The binder covers a patch of β-strands on ferrous iron transport protein A, together with a neighboring helix and a loop carrying leucine and phenylalanine side chains. All structures here are modeled, and every effect on binding is a prediction drawn from them, not a measurement.

Target sequence: MYSLLANLRPGARGHVAAVDWDRMSLPEGRRLRELGLIEGANVELLHRGSLFLKDPLAVRVGRTTIIIRLAHAAAISIAEGAAA

Starting minibinder, 80 residues: SLKVTKEVARKILKVFLKFAGAEGASPEAKEKGADFILAVLKDAENPYEVRDSLANLLPEDKREGFIKKFSELIEALENQ

Folding the sequences together gives this model.
């Protein structure tokens, strides 16, 4: 069972199971790949916020902290890994 | 090294809002934005991770200018 990154609670951890790249423009998808947000990446949701209608999420990807828009986080499926 | 404070987060927010075209945001919205930026700065290994990620929230044509102004701000703060 997978959760969307957009729906994780702060502190939830897992790994990226799938990314629906077609929900992003090519430059946006390229940028997220460059930040490491690809299948298999280890992620932790850190914060939710409000940044002038952007609804940003702060996510740790590996050892790097990134900010992603909620709309893009809705395209990313997470296998929460805490149970294993 | 940068001292991560709410004052620094507010300065970063001000630069972001300029390039987002949102300088007219309410005081309440600005405080929430500063709280978010402060939290992210505290979790990041360095402020340039935050810079690059904030730039991704801006329209493509605003990103280079934001990156330049953010970097100038951080360099100025680190020299104090």

The binder's first helix and the loop after it meet target L51 and F52. Its second helix lays F36 across the strands, and its third runs along target T64 to I67 and reaches target R31. Each round modifies the running best, initially the starting design.

Round 1 tests F36I+L57F. Binder F36 lies against target H47, R48, G49, P56, A58 and I67, while L57, in helix 3, touches target I67 and forms a backbone hydrogen bond to target K54. The variant is predicted to behave as a severely compromised binder and is dropped. It has no reliable modeled placement, and the two substitutions' effects cannot be separated.

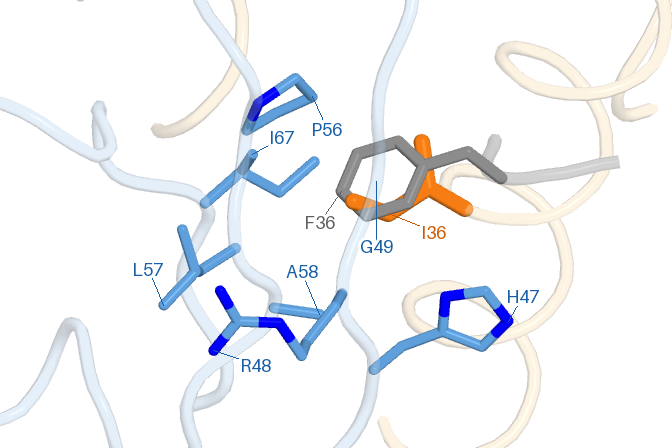
F36I beside target H47, P56, A58 and I67, with the old side chain gray, the new one orange and target residues blue. In every panel, a dashed line is a polar contact in that particular model; only those that persist from model to model count as bonds in the text.

Round 2 combines F36Q+E49R+L57F, changing the same positions plus E49 in helix 3, which touches target T64 and hydrogen-bonds to the target T65 backbone. This binder is predicted to underperform the running best by a wide margin. Again no dependable pose emerges. Both rejected variants lack the F36 ring, which suggests, without proving, that its broad packing matters.

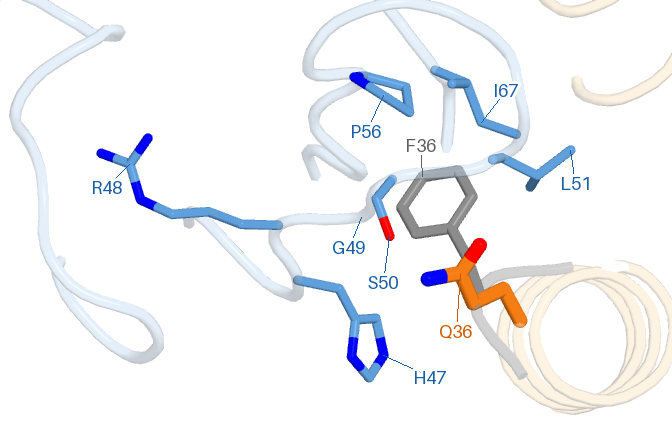
F36Q with target H47 to L51, P56 and I67.

Round 3 introduces N56H+I67K. N56, in helix 3, rests against target R31, whereas the binder's own I67, in helix 4, has no persistent target contact. Against this target, the variant is a better predicted binder than the running best, and both substitutions are kept. H56 still meets target R31, binder I37 gains target L51, and binder R63 no longer sits near the like-charged target R31. Reduced repulsion may contribute, but neither substitution can be credited alone.

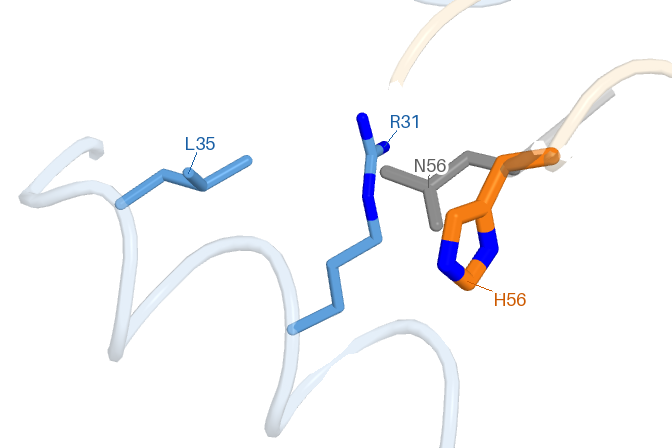
N56H near target R31 and L35.

Round 4 makes L17A in helix 1, where the leucine now only grazes target F52. Introducing it improves predicted binding, and it is carried forward. A17 packs against target F52, and binder L13, F16 and K30 gain contact with the same ring. The smaller side chain probably lets that ring settle among its neighbors.

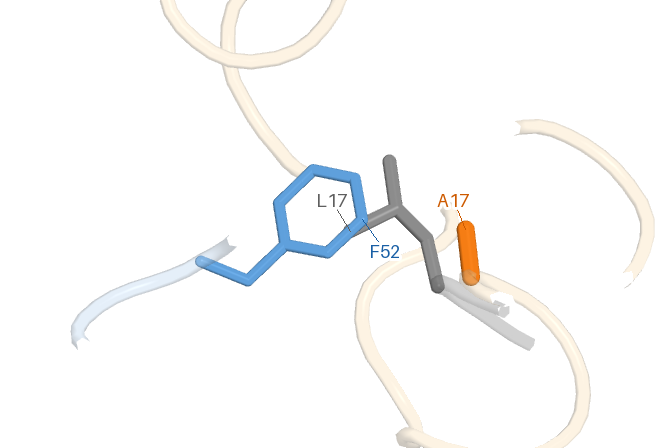
L17A beside target F52.

Round 5 tests V8T at a helix 1 position with no lasting target contact. With V8T, predicted binding stays about where it was, and the running best is retained. The threonine also stays off the interface, and binder D43 loses its packing against target L46 at no evident cost.

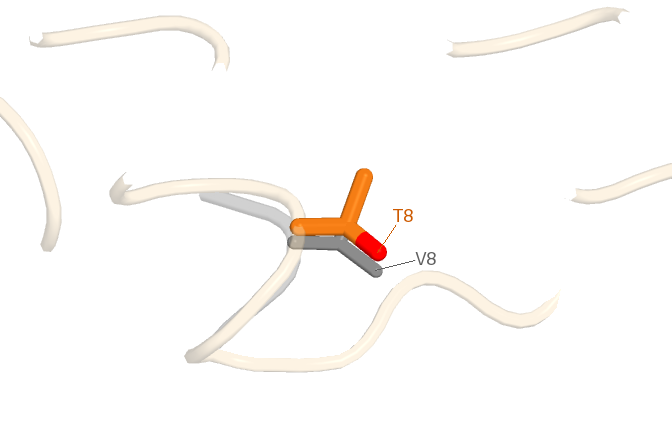
V8T, with no target residue close enough to draw.

Round 6 applies A17Y+A29Q+E49R. A17 contacts target F52, A29 in helix 2 brushes it, and E49 bonds to the target T65 backbone. The predicted effect is to reduce binding, so the variant is discarded. Y17 reaches target L51 and F52 and hydrogen-bonds to the latter's backbone, but binder L13, F16 and K30 lose that ring. Q29 skims target S50, and R49 keeps target T64 without the backbone bond. Crowding around the ring or the missing bond could be responsible.

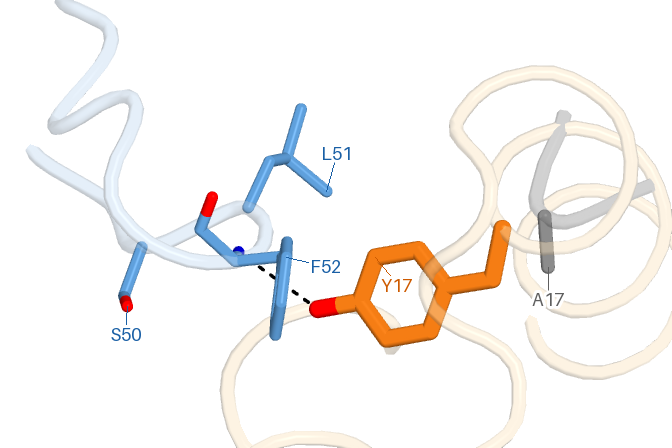
A17Y with target S50, L51 and F52.

Round 7 examines H56Q, replacing the histidine that leans on target R31. The variant behaves as a weaker binder in the prediction, so histidine stays. Q56 still touches target R31, but a hydrogen bond from binder S53 to that arginine disappears. Glutamine may hold the arginine in a less useful position.

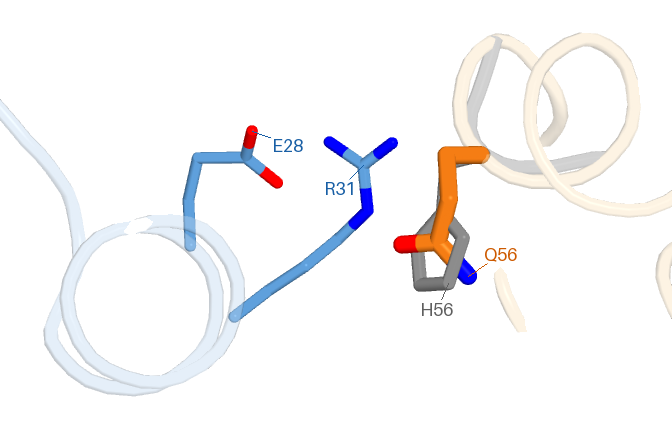
H56Q near target E28 and R31.

Round 8 tests A22M+K30R+H56S. Loop residue A22 and helix 2 residue K30 both contact target F52, and H56 contacts target R31. This binder is expected to roughly match the running best and is not adopted. M22 and S56 retain their partners, while R30 only skims the ring. Histidine thus appears dispensable at position 56, at least in this combination.

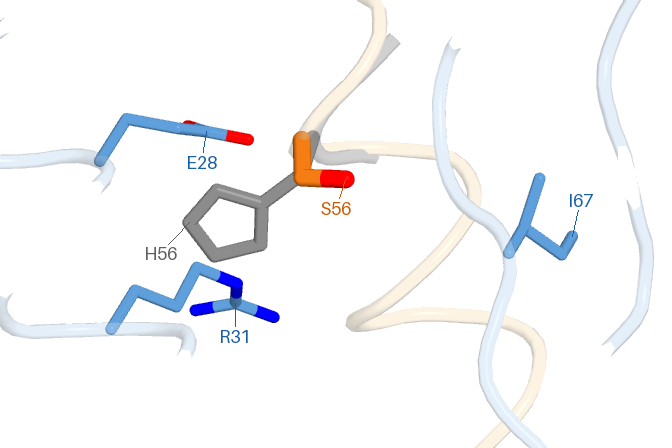
H56S with target E28, R31 and I67.

Round 9 places N46S in the loop between helices 2 and 3, where the asparagine makes no regular target contact. The variant is predicted to be about as good a binder as the running best, which stands. S46 is equally uninvolved, and binder R63 approaches the like-charged target R69 without an apparent penalty.

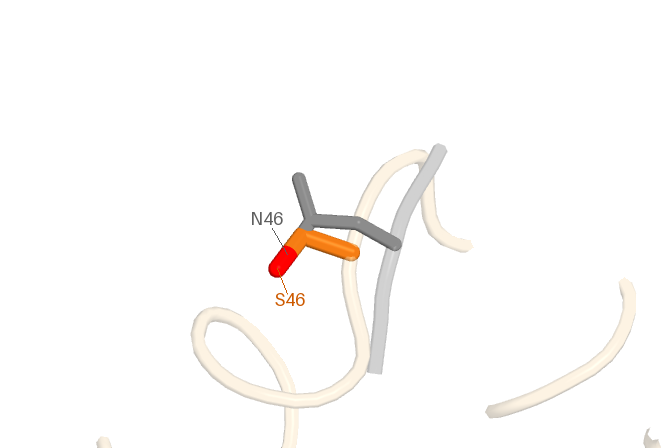
N46S, with no target residue within drawing range.

Round 10 alters helix 3 with L54N+H56N+L57F. L54 touches target I67, H56 touches target R31, and L57 touches target K54 and I67. Introducing the set brings a steep decline in predicted binding, and it is rejected. There is no trustworthy pose to interpret. A polar asparagine at position 54 plausibly disrupts the nonpolar packing around target I67, although that substitution is not isolated.

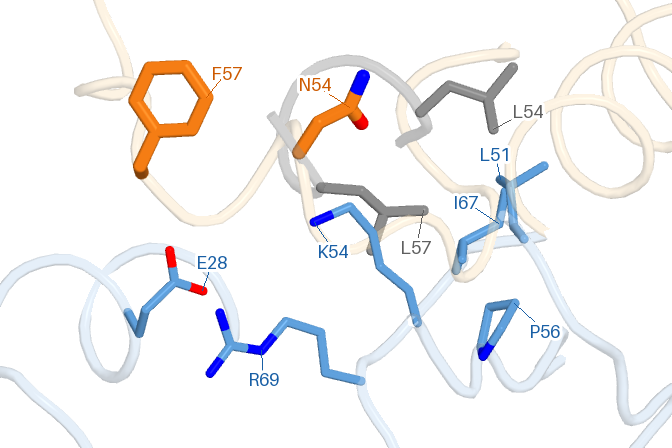
L57F and L54N laid onto the earlier design's pose, near target K54, P56, I67 and R69.

Round 11 pairs V8T+R51Y, in helices 1 and 3, where neither original residue consistently meets the target. Here computed binding remains roughly level, and the pair is not kept. Neither new side chain engages the target. Elsewhere, binder D52 forms a salt bridge with target R31, and binder E49 and V50 pack against target T65. Binder S53 loses its bond to target R31 and its contact with target I66, so gains and losses may cancel.

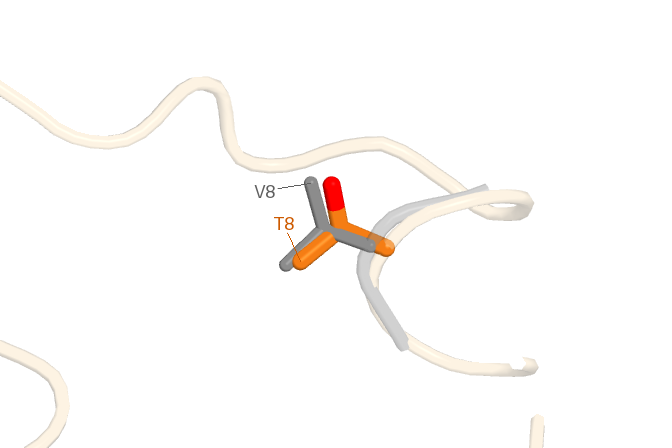
The V8T site, with no target residue near enough to show.

Round 12 tests E49Q+S53D. These helix 3 residues hydrogen-bond to the target backbone at T65 and I67, respectively, and S53 also touches target I66 and I67 and bonds to target R31. The modeled effect is to weaken binding, and both originals remain. D53 keeps the strand contacts and forms a salt bridge with target R31, but Q49 merely grazes target L35 and T65. Binder D43 shifts toward target T65, losing its packing against target H47 and its backbone bond to target R60. These losses may outweigh the new charge pair.

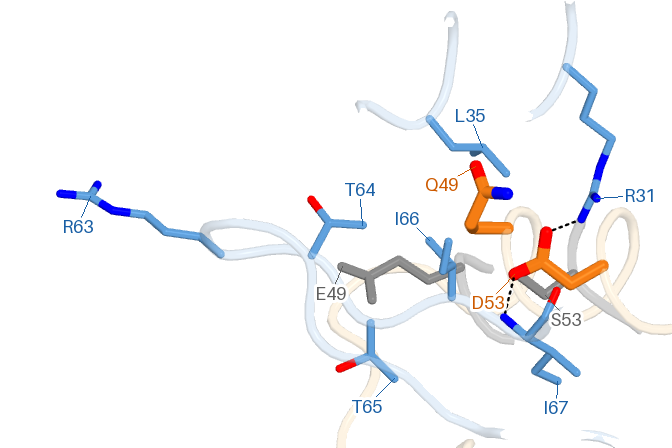
S53D and E49Q with target R31, L35 and R63 to I67.

Round 13 makes A39T in helix 2, where alanine sits against target H47. The variant is predicted to behave as a poorer binder and is set aside. T39 still touches target H47, but binder D43 stops packing against it. Threonine branches close to the backbone, which may fit this helical site badly.

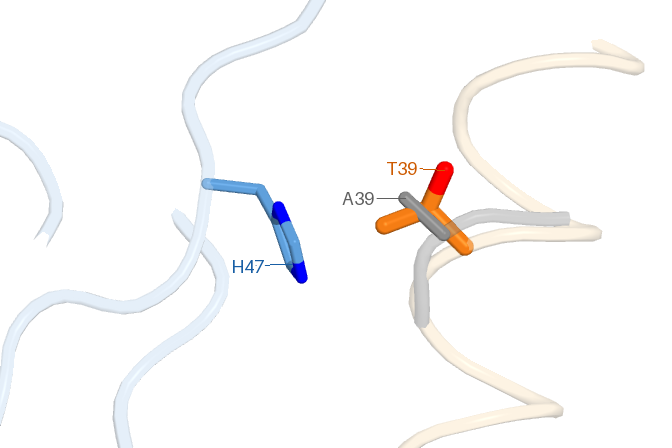
A39T beside target H47.

Round 14 combines A29G+R63H. Binder A29 lightly contacts target F52, and binder R63, in helix 4, just reaches target E28. This binder approximately matches the running best in predicted binding and is not retained. G29 still brushes the ring and H63 has no stable contact, consistent with both positions being peripheral.

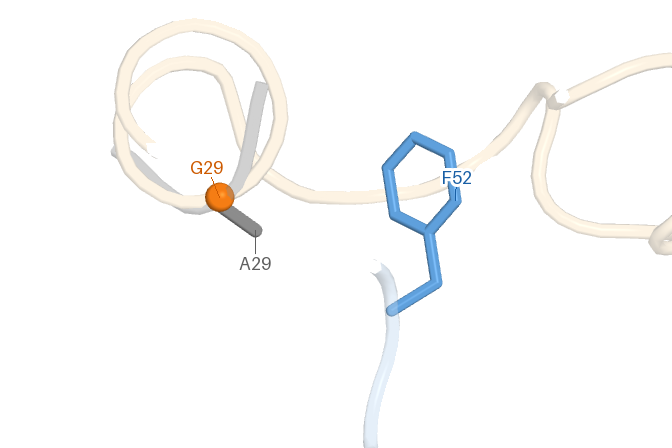
A29G beside target F52.

Round 15 tests F36Y, adding a hydroxyl to the ring that spans target H47 to G49, P56 to A58 and I67. Against the target, the variant is a worse predicted binder than the running best, so phenylalanine stays. Y36 hydrogen-bonds to the target backbone at P56 and A58 but no longer packs against target L57, A58 or I67. Accommodating the hydroxyl seems to cost more in nonpolar contact than the bonds return.

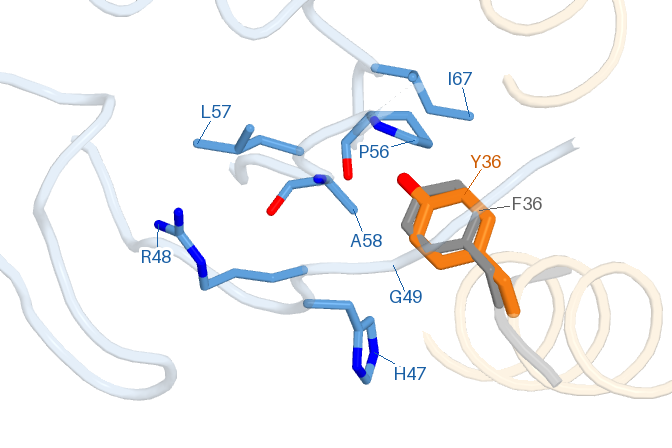
F36Y with target H47 to G49, P56 to A58 and I67.

Round 16 applies A39R to the alanine that touches target H47. Introducing it gives no appreciable shift in predicted binding, and alanine is retained. R39 preserves the contact and adds a hydrogen bond to the target R48 backbone. Since a long side chain is tolerated, threonine's difficulty is more likely shape than size.

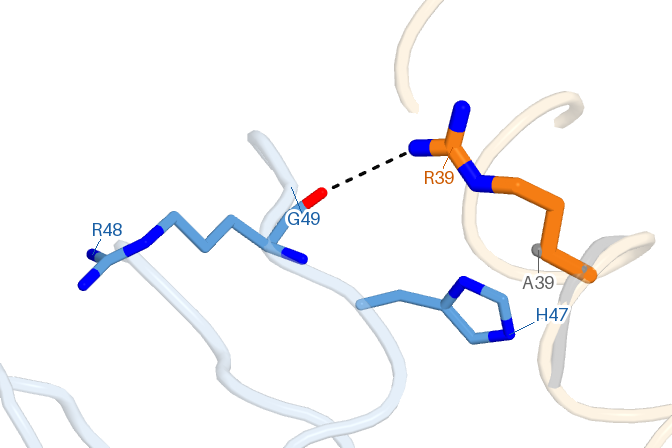
A39R with target H47, R48 and G49.

Round 17 tests V8T+G24D+L57F. Neither V8 nor loop residue G24 has a steady target partner, while L57 lies against target K54 and I67. With these substitutions, predicted binding gets better, and all three are kept. T8 and D24 remain off the interface, whereas F57 spreads across target K54, P56, I67, I68 and R69, without leucine's backbone bond. Binder K32 also gains target S50, and V40 gains target A58. The broader aromatic packing is a plausible cause, though L57F is never tested alone. Its presence here suggests that the losses in rounds 1, 2 and 10 depend on the accompanying substitutions or the sequence background.

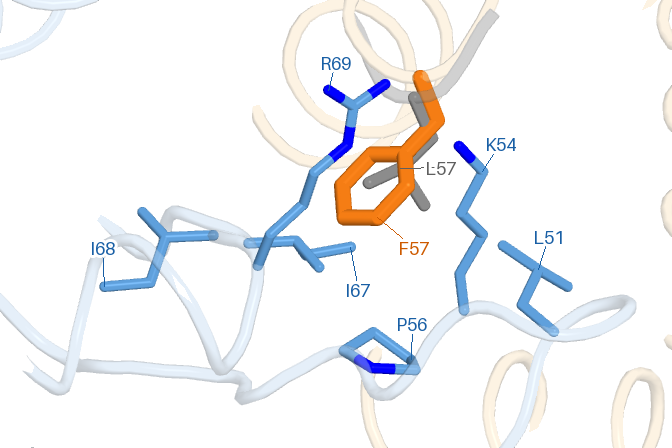
L57F with target K54, P56 and I67 to R69.

The best design overall carries V8T+L17A+G24D+N56H+L57F+I67K. It is predicted to bind far better than the starting design, with a confidently modeled interface.

Final sequence: SLKVTKETARKILKVFAKFAGAEDASPEAKEKGADFILAVLKDAENPYEVRDSLAHFLPEDKREGFKKKFSELIEALENQ

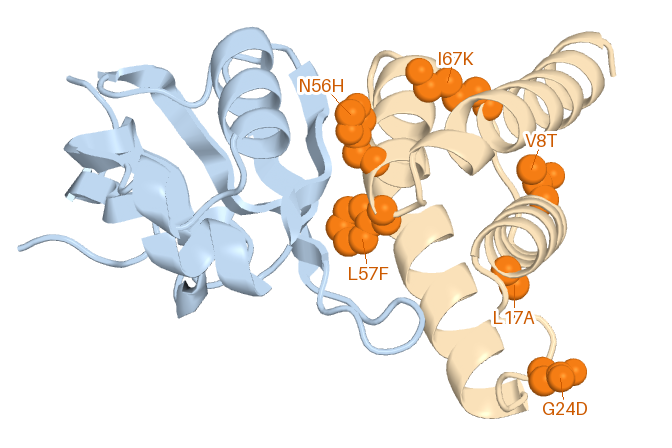
The final complex, with the target pale blue, the binder pale orange and side chains that differ from the start as orange spheres.

For this target, the predictions favor nonpolar packing in two areas. Target F52 is best surrounded by binder L13, F16, A22, A25, A29 and K30, with a small residue at position 17 leaving room for the ring. The surface around target P56 and I67 suits phenylalanine at binder position 36, supported by V40, L54 and probably phenylalanine at 57. Polar contacts border this core: binder E49 and S53 bond to the target backbone, D43 bonds to target H47, and E45 pairs with target R63. Histidine at binder position 56 suits target R31, with serine tolerated in one combination, and position 39 accepts alanine or arginine.

The predictions argue against tyrosine at binder position 36, threonine at 39, glutamine at 56 and bulk at 17. Less directly, because the evidence comes from combined substitutions, they disfavor removing the ring at 36, making 54 polar or replacing E49. An added hydrogen bond or salt bridge is not expected to help when it comes at the expense of established packing.